Side-chain recognition at a helical surface of a ferritin-like diiron domain-containing protein

A surface that mixes hydrocarbon with charge sets a binding partner two tasks at once. Nonpolar side chains must be covered closely enough to displace water, while the polar groups beside them must either stay solvated or receive new partners. The site considered here, on a ferritin-like diiron domain-containing protein, posed this problem with leucines and isoleucines interspersed among amide, acidic and basic side chains.

Target sequence: MGVQELIERLNEALGWELRAVNMYAHYAANIQGINRLQLDPMFTGEATESLAHADVVRRAIVKLGGVPVTERNPHPIVHTTEYKAMLERSLETETKAAEVYSNIIQLVEKAGDQEMYDAIEQIYLAELRSLEDLRLILA

Starting minibinder, 79 residues: GEAEREETKEDLAFNKRAHRLIGRRYRFHRRRYYRLKREHGDSPATQEEAKKNAAALKQFKLAKAVLKIVEAILARLNQ

Predicted structure:
Amino acid sequence: MGVQELIERLNEALGWELRAVNMYAHYAANIQGINRLQLDPMFTGEATESLAHADVVRRAIVKLGGVPVTERNPHPIVHTTEYKAMLERSLETETKAAEVYSNIIQLVEKAGDQEMYDAIEQIYLAELRSLEDLRLILA
Amino acid sequence: GEAEREETKEDLAFNKRAHRLIGRRYRFHRRRYYRLKREHGDSPATQEEAKKNAAALKQFKLAKAVLKIVEAILARLNQ
Repeated sequence: MGVQELIERLNEALGWELRAVNMYAHYAANIQGINRLQLDPMFTGEATESLAHADVVRRAIVKLGGVPVTERNPHPIVHTTEYKAMLERSLETETKAAEVYSNIIQLVEKAGDQEMYDAIEQIYLAELRSLEDLRLILA
Repeated sequence: GEAEREETKEDLAFNKRAHRLIGRRYRFHRRRYYRLKREHGDSPATQEEAKKNAAALKQFKLAKAVLKIVEAILARLNQ
């Protein structure tokens, strides 16, 4: 258990956040029909939030002496214009993010950096709220 | 046509759920804003929540407008 493992998990999270920025920006641009009025700003907001999370994680990696990844996670982004499919892919993405952050919290806690712990915990809680919202709107 | 009517019914069901969810989020931020204002005045935390409350209100008004539009479309298709 060491700083190298924490750096690796943070870089995994960074990769998923960069993918989320790209995915949400893509869905915001491609949403069609009456639901565009609500979902464009929602997806645009999620892209912005994911970029903010990426910045927090990137700076944490640098603080630890690591090198932040520059490319998003390679898992394919599925193109669609169907809003239900976009929301389902969003749920998958936020589920993965929550899993990754739950592991990071445990590692940061052991490292004893309270400022980093607080920042990561806030991201994790935001991911959990996103999951609950997505489940409710998809029900 | 029948296909259009069925699609509109699905949009209506989705927008009813969205309106309910977005309304609950707006009322949460509104309540939190008033609590912070009462307890801490115009602190930085209160100012940040004021921004969140304003954004949530905007989203709630939009969700209501979209719901009304979808309801009107369905009513016309049912004539």

The starting design met the target with two helices. Along helix 1, binder residues F14, A18 and L21 lay against target I137 and its surroundings, flanked by salt bridges from binder E10 to target K84 and from binder R25 to target D133. Helix 2 covered target I34, L37 and Q38.

All structures and changes in binding described here were computed, and none was measured. Each trial made one substitution in the best design so far, called the reference, and was judged against it.

1. L21R, in helix 1, was disfavored by the calculation. The leucine had rested against target D133 and I137, whereas the arginine variant could not be placed reliably on the target. Although arginine might in principle pair with D133, the result suggested that a long, charged side chain was a poor replacement for hydrocarbon beside I137. The starting design remained the reference.

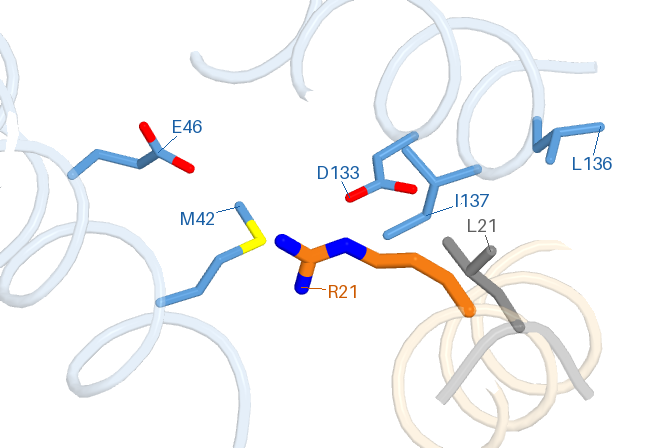
Binder substitution L21R with target M42, E46, D133, L136 and I137; in the close-ups, the old side chain is gray, the new one orange and the target's residues blue. Each close-up shows one of several predicted models, with close polar atoms joined by dashes; only those that persist from model to model count as bonds in the text.

2. R76K, near the end of helix 2, left predicted binding essentially unchanged. Neither arginine nor lysine made a lasting contact with the target, and the exchange preserved the positive charge, so the interface probably had little means of distinguishing them. R76 was retained.

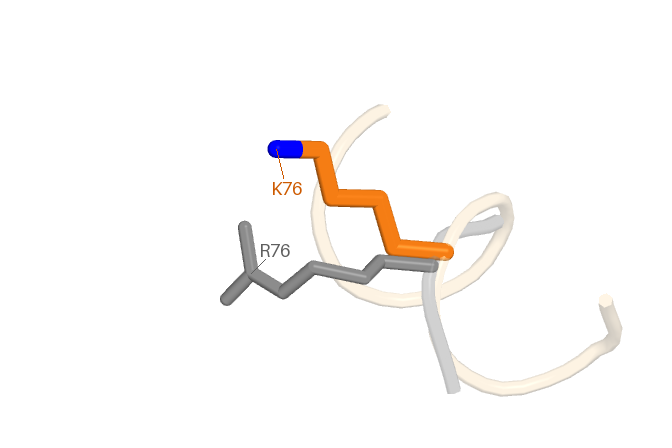
Binder substitution R76K, with no target residue close enough to be drawn.

3. T46S, in helix 2, was computed to be about neutral. The substitution removed a methyl group and kept the hydroxyl, at a position where neither residue engaged the target consistently. It was not carried forward.

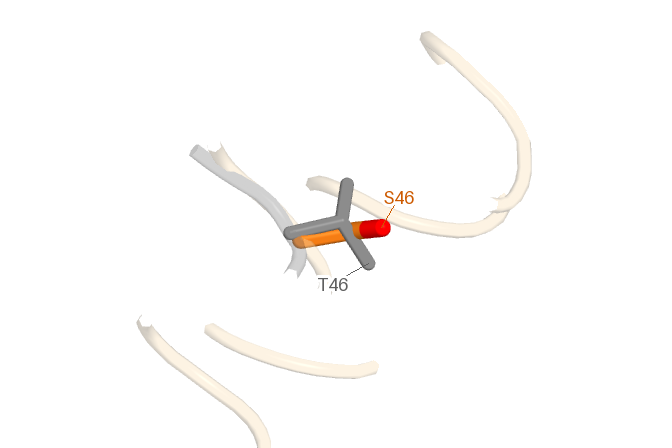
Binder substitution T46S, with the old binder laid onto the new pose and no target residue near enough to show.

4. F14E, in helix 1, was strongly disfavored by the calculation. The phenyl ring had been seated among target N35, L39, Y83, L87 and I137, bridging residues far apart in the target's sequence. With glutamate, no dependable bound arrangement emerged. A carboxylate is costly to strip of water, and this largely nonpolar pocket presumably offered little in return. The reference kept F14.

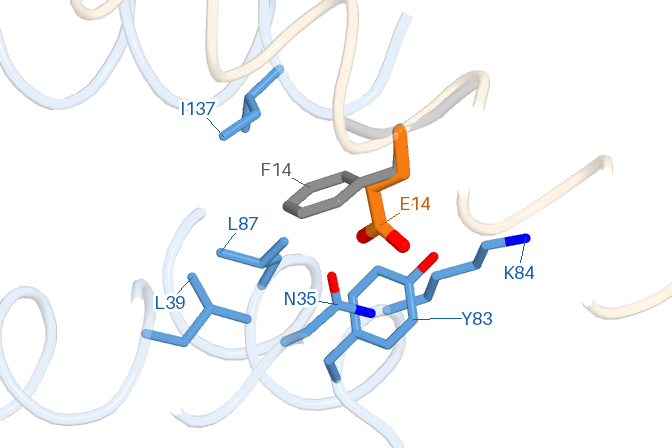
Binder substitution F14E, laid onto the earlier design's pose, with target N35, L39, Y83, K84, L87 and I137.

5. F14Q was also computed to be highly unfavorable and was set aside. The ring's contacts in the pocket around target L39, Y83 and L87 again gave way to an uncertain placement of the binder. Glutamine has nearly the shape of glutamate but is neutral, so charge alone could not account for the preceding result. Loss of the broad nonpolar ring was the likelier common cause.

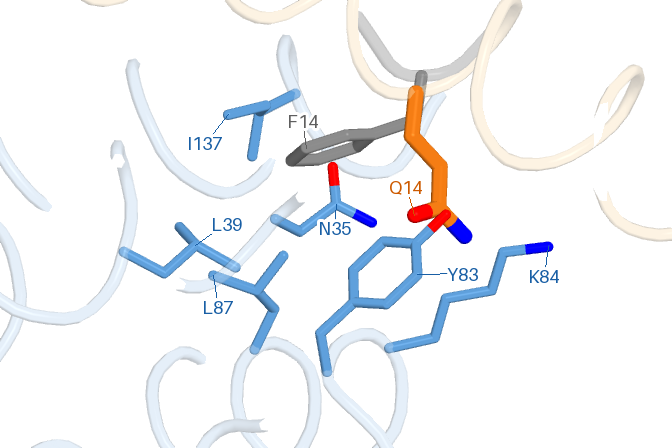
Binder substitution F14Q, superimposed on the earlier design's pose, with target N35, L39, Y83, K84, L87 and I137.

6. K58S, in helix 2, was strongly favored by the calculation, and the variant became the reference. Neither lysine nor serine held a persistent contact with the target, but the interface shifted along helix 1. Binder D11 came to lie against target I34, binder I22 against target Q38, and binder F28 against target R129. Meanwhile, the hydrogen bonds from binder D11 to target Y83 and from binder N15 to target Q38 disappeared, as did the packing of binder A18 against target I137. An indirect effect on the seating of the helices was possible, but these mixed changes did not explain so large a gain.

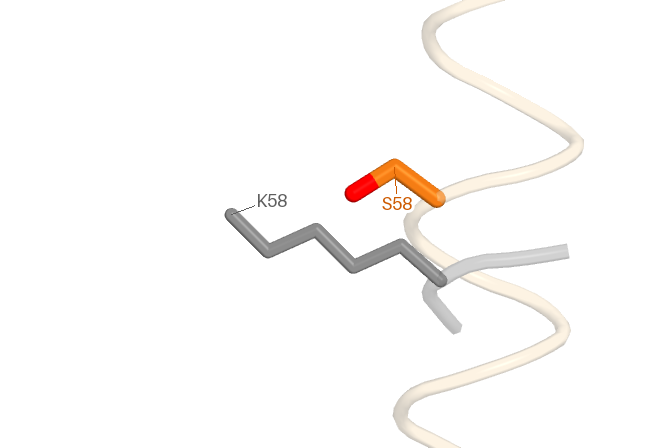
Binder substitution K58S, with no target residue within drawing distance.

7. For D11N, in helix 1, the computed effect was strongly unfavorable. In the reference, the aspartate touched target I34 and formed a hydrogen bond with target N35; asparagine kept only the hydrogen bond. Farther away, binder V66 gained contact with target Q38 as binder I22 lost it, and binder F28 and R32 both drew away from target R129. Since aspartate and asparagine are almost equal in size, the penalty pointed to a role for the negative charge or for the carboxylate's strength as a hydrogen-bond acceptor. D11 stayed.

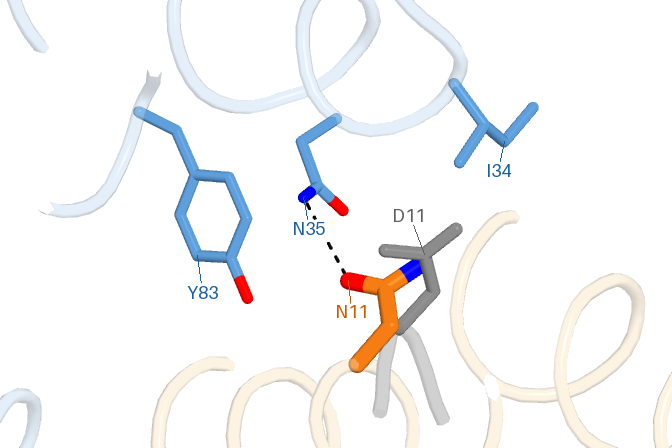
Binder substitution D11N beside target I34, N35 and Y83.

8. A18F, one turn along helix 1 from F14, was computed to be favorable. The alanine methyl had only grazed target Q38 and I137, whereas the phenyl ring lay against both and also reached L39 and M42. The larger side chain appeared to fill vacant space and extend the nonpolar contact begun by F14. The hydrogen bonds from binder D11 to target Y83 and from binder N15 to target Q38 returned, and binder L62 replaced I22 against Q38. Binder D11 and R17 lost their packing against target I34 and I137, respectively. A18F joined K58S in the reference.

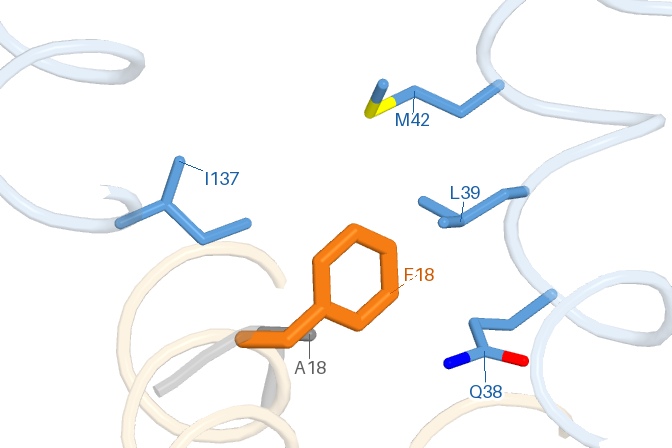
Binder substitution A18F with target Q38, L39, M42 and I137.

9. V66N, in helix 2, was disfavored by the calculation and was not kept. Valine had covered target L37 and Q38. Asparagine still touched Q38 and formed hydrogen bonds to target N35 and the backbone of I34, but it gave up L37. Binder L62 gained contact with target P41, while binder D11 lost its hydrogen bond to N35. The new amide may therefore have competed with an existing partner, and its hydrogen bonds apparently did not repay the costs of desolvation and lost nonpolar contact.

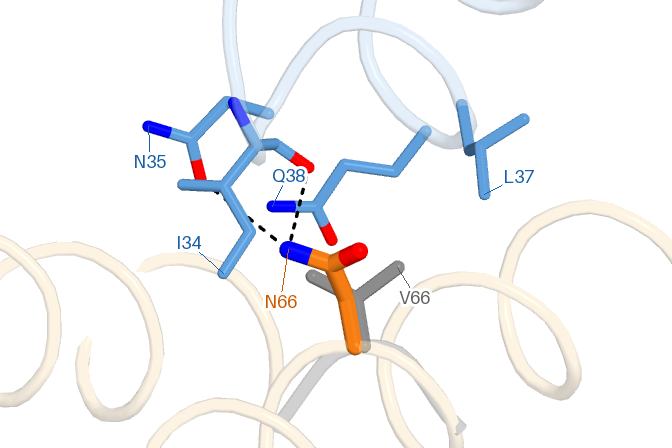
Binder substitution V66N facing target I34, N35, L37 and Q38.

10. F14N was computed to be very unfavorable, leaving the reference as it was. Phenylalanine had still occupied the pocket of target N35, L39, Y83, L87 and I137, and the asparagine variant yielded no trustworthy model of the complex. The neighboring ring at binder position 18 evidently could not compensate for a short, polar side chain here.

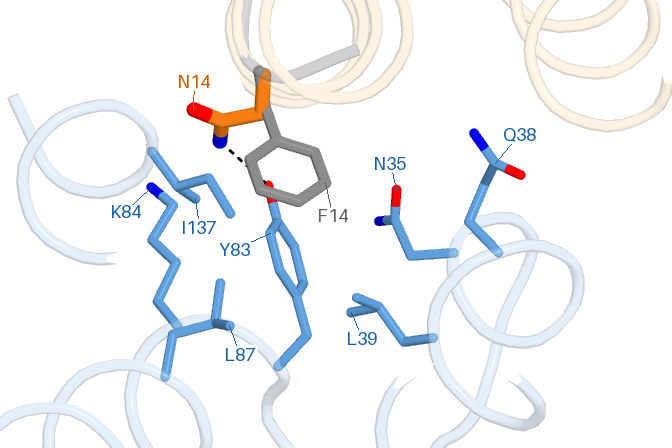
Binder substitution F14N, laid onto the earlier design's pose, with target N35, Q38, L39, Y83, K84, L87 and I137.

11. R25M, in helix 1, was heavily disfavored by the calculation. In the reference, the arginine formed salt bridges with target E46 and D133, whereas methionine found no stable partner. Methionine preserves much of arginine's length and flexibility, so the missing feature was most likely the positively charged guanidinium group, which can donate hydrogen bonds to neighboring carboxylates simultaneously. R25 was retained.

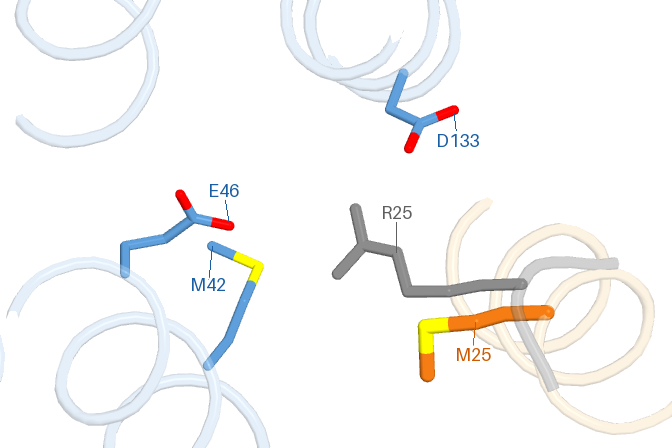
Binder substitution R25M near target M42, E46 and D133.

12. With F14V, the computed change was again strongly unfavorable. The ring had spanned the pocket from target N35 and Y83 to I137, and with valine the binder's position could not be established. This trial indicated that nonpolar character alone was insufficient: a short, branched side chain probably lacked the reach and flat surface of phenylalanine. The reference was unchanged.

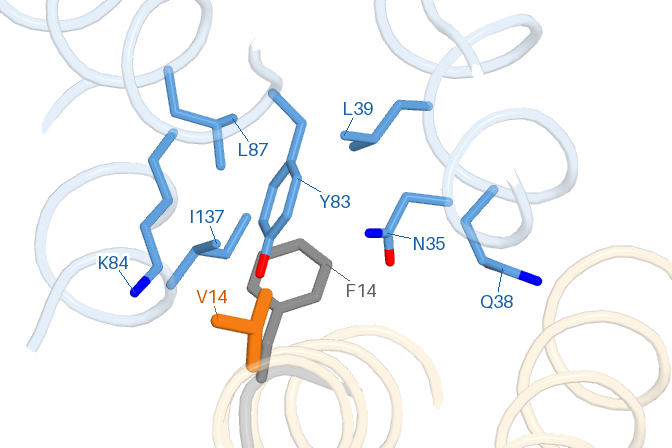
Binder substitution F14V, superimposed on the earlier design's pose, with target N35, Q38, L39, Y83, K84, L87 and I137.

13. D11I was computed to be unfavorable, and aspartate was kept. The carboxylate had accepted hydrogen bonds from target N35 and Y83, while isoleucine merely brushed these residues and I34. Renewed packing of binder R17 against target I137 did not make up the difference. Together with D11N, the result suggested that this position was best served by a charged acceptor, which neither an amide nor a hydrocarbon could imitate.

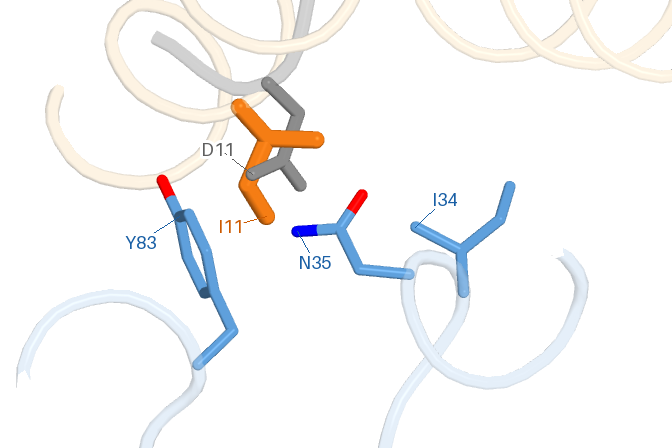
Binder substitution D11I beside target I34, N35 and Y83.

14. L21V was strongly favored by the calculation and entered the reference alongside K58S and A18F. By this stage the leucine rested only against target D133, but the smaller valine met D133, L136 and I137. Binder R17 also gained packing against target I137, and binder L62 against target P41, although binder R32 came close to the similarly charged target R129. Valine branches nearer the backbone, and its compact shape may have let the helix settle more snugly. Read with L21R, this implied a preference for a short nonpolar side chain, at least with F18 present nearby.

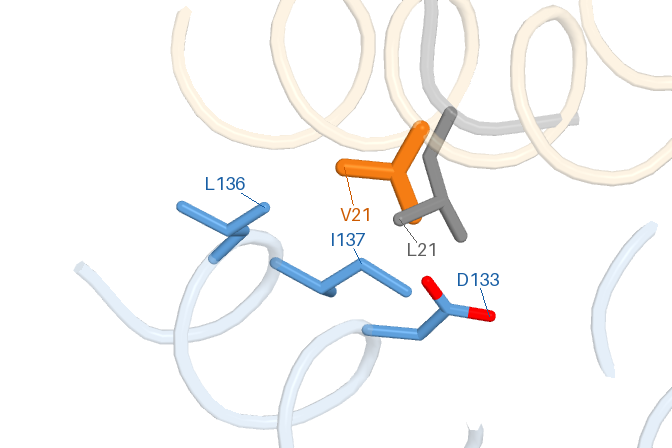
Binder substitution L21V with target D133, L136 and I137.

15. F28Y, in helix 1, was neither favored nor disfavored to an appreciable degree. Both rings lay against target R129. Tyrosine added a hydrogen bond to it, and the close approach of binder R32 to that arginine was relieved. These seemingly helpful changes brought no computed benefit, perhaps because a hydrogen bond at the rim of an interface largely replaces one to water. F28 remained.

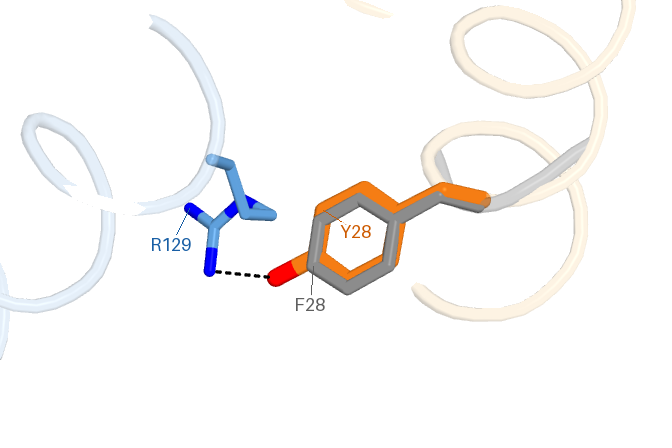
Binder substitution F28Y next to target R129.

16. R32K, a turn farther along helix 1, made no real difference in the calculation and was not adopted. The arginine had stood near the positive charge of target R129, whereas lysine made only glancing contact with target Q122. Any repulsion may have been weak, or may have persisted at longer range because lysine is also positive.

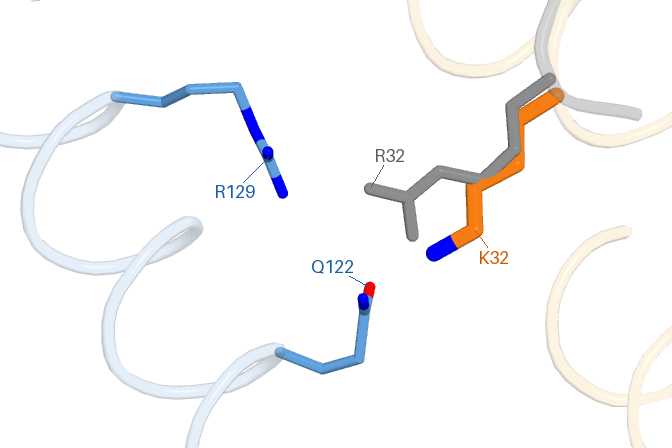
Binder substitution R32K with target Q122 and R129.

The best design overall was the reference established in trial 14, carrying A18F, L21V and K58S. It was strongly favored over the starting design by the calculation, and its interface was predicted with confidence.

Final sequence: GEAEREETKEDLAFNKRFHRVIGRRYRFHRRRYYRLKREHGDSPATQEEAKKNAAALSQFKLAKAVLKIVEAILARLNQ

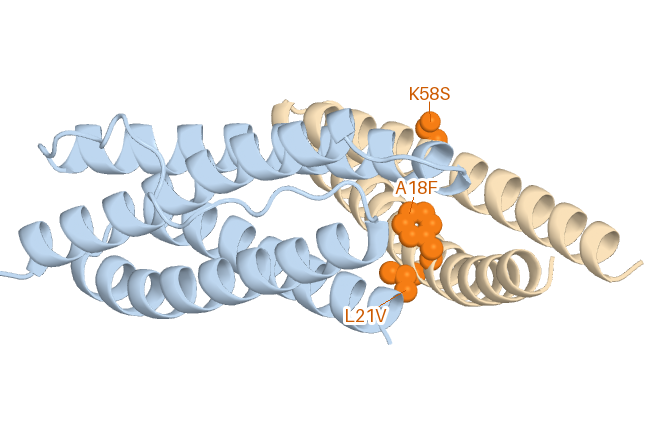
The whole final complex, with the target pale blue, the binder pale orange and the side chains that differ from the start shown as orange spheres.

For this target, the predictions favored a nonpolar strip on helix 1 with each side chain sized to its place. Binder position 14 called for phenylalanine in the pocket around target L39, Y83, L87 and I137. Position 18 benefited from a second ring reaching target L39 and M42, and position 21 from a compact valine against target L136 and I137. Charged residues were preferred at both ends of the strip, with binder D11 accepting hydrogen bonds from target N35 and Y83, and binder R25 bridging target E46 and D133. On helix 2, valine was preferred to asparagine at position 66, over target L37 and Q38, and serine to lysine at position 58, for reasons the contacts did not reveal.

The predictions argued against polar or small residues at binder position 14, a long cation at 21, removal of the charge at 11 or 25, and trading nonpolar contact for hydrogen bonds at 66. They were indifferent to the conservative substitutions tried at 28, 32, 46 and 76.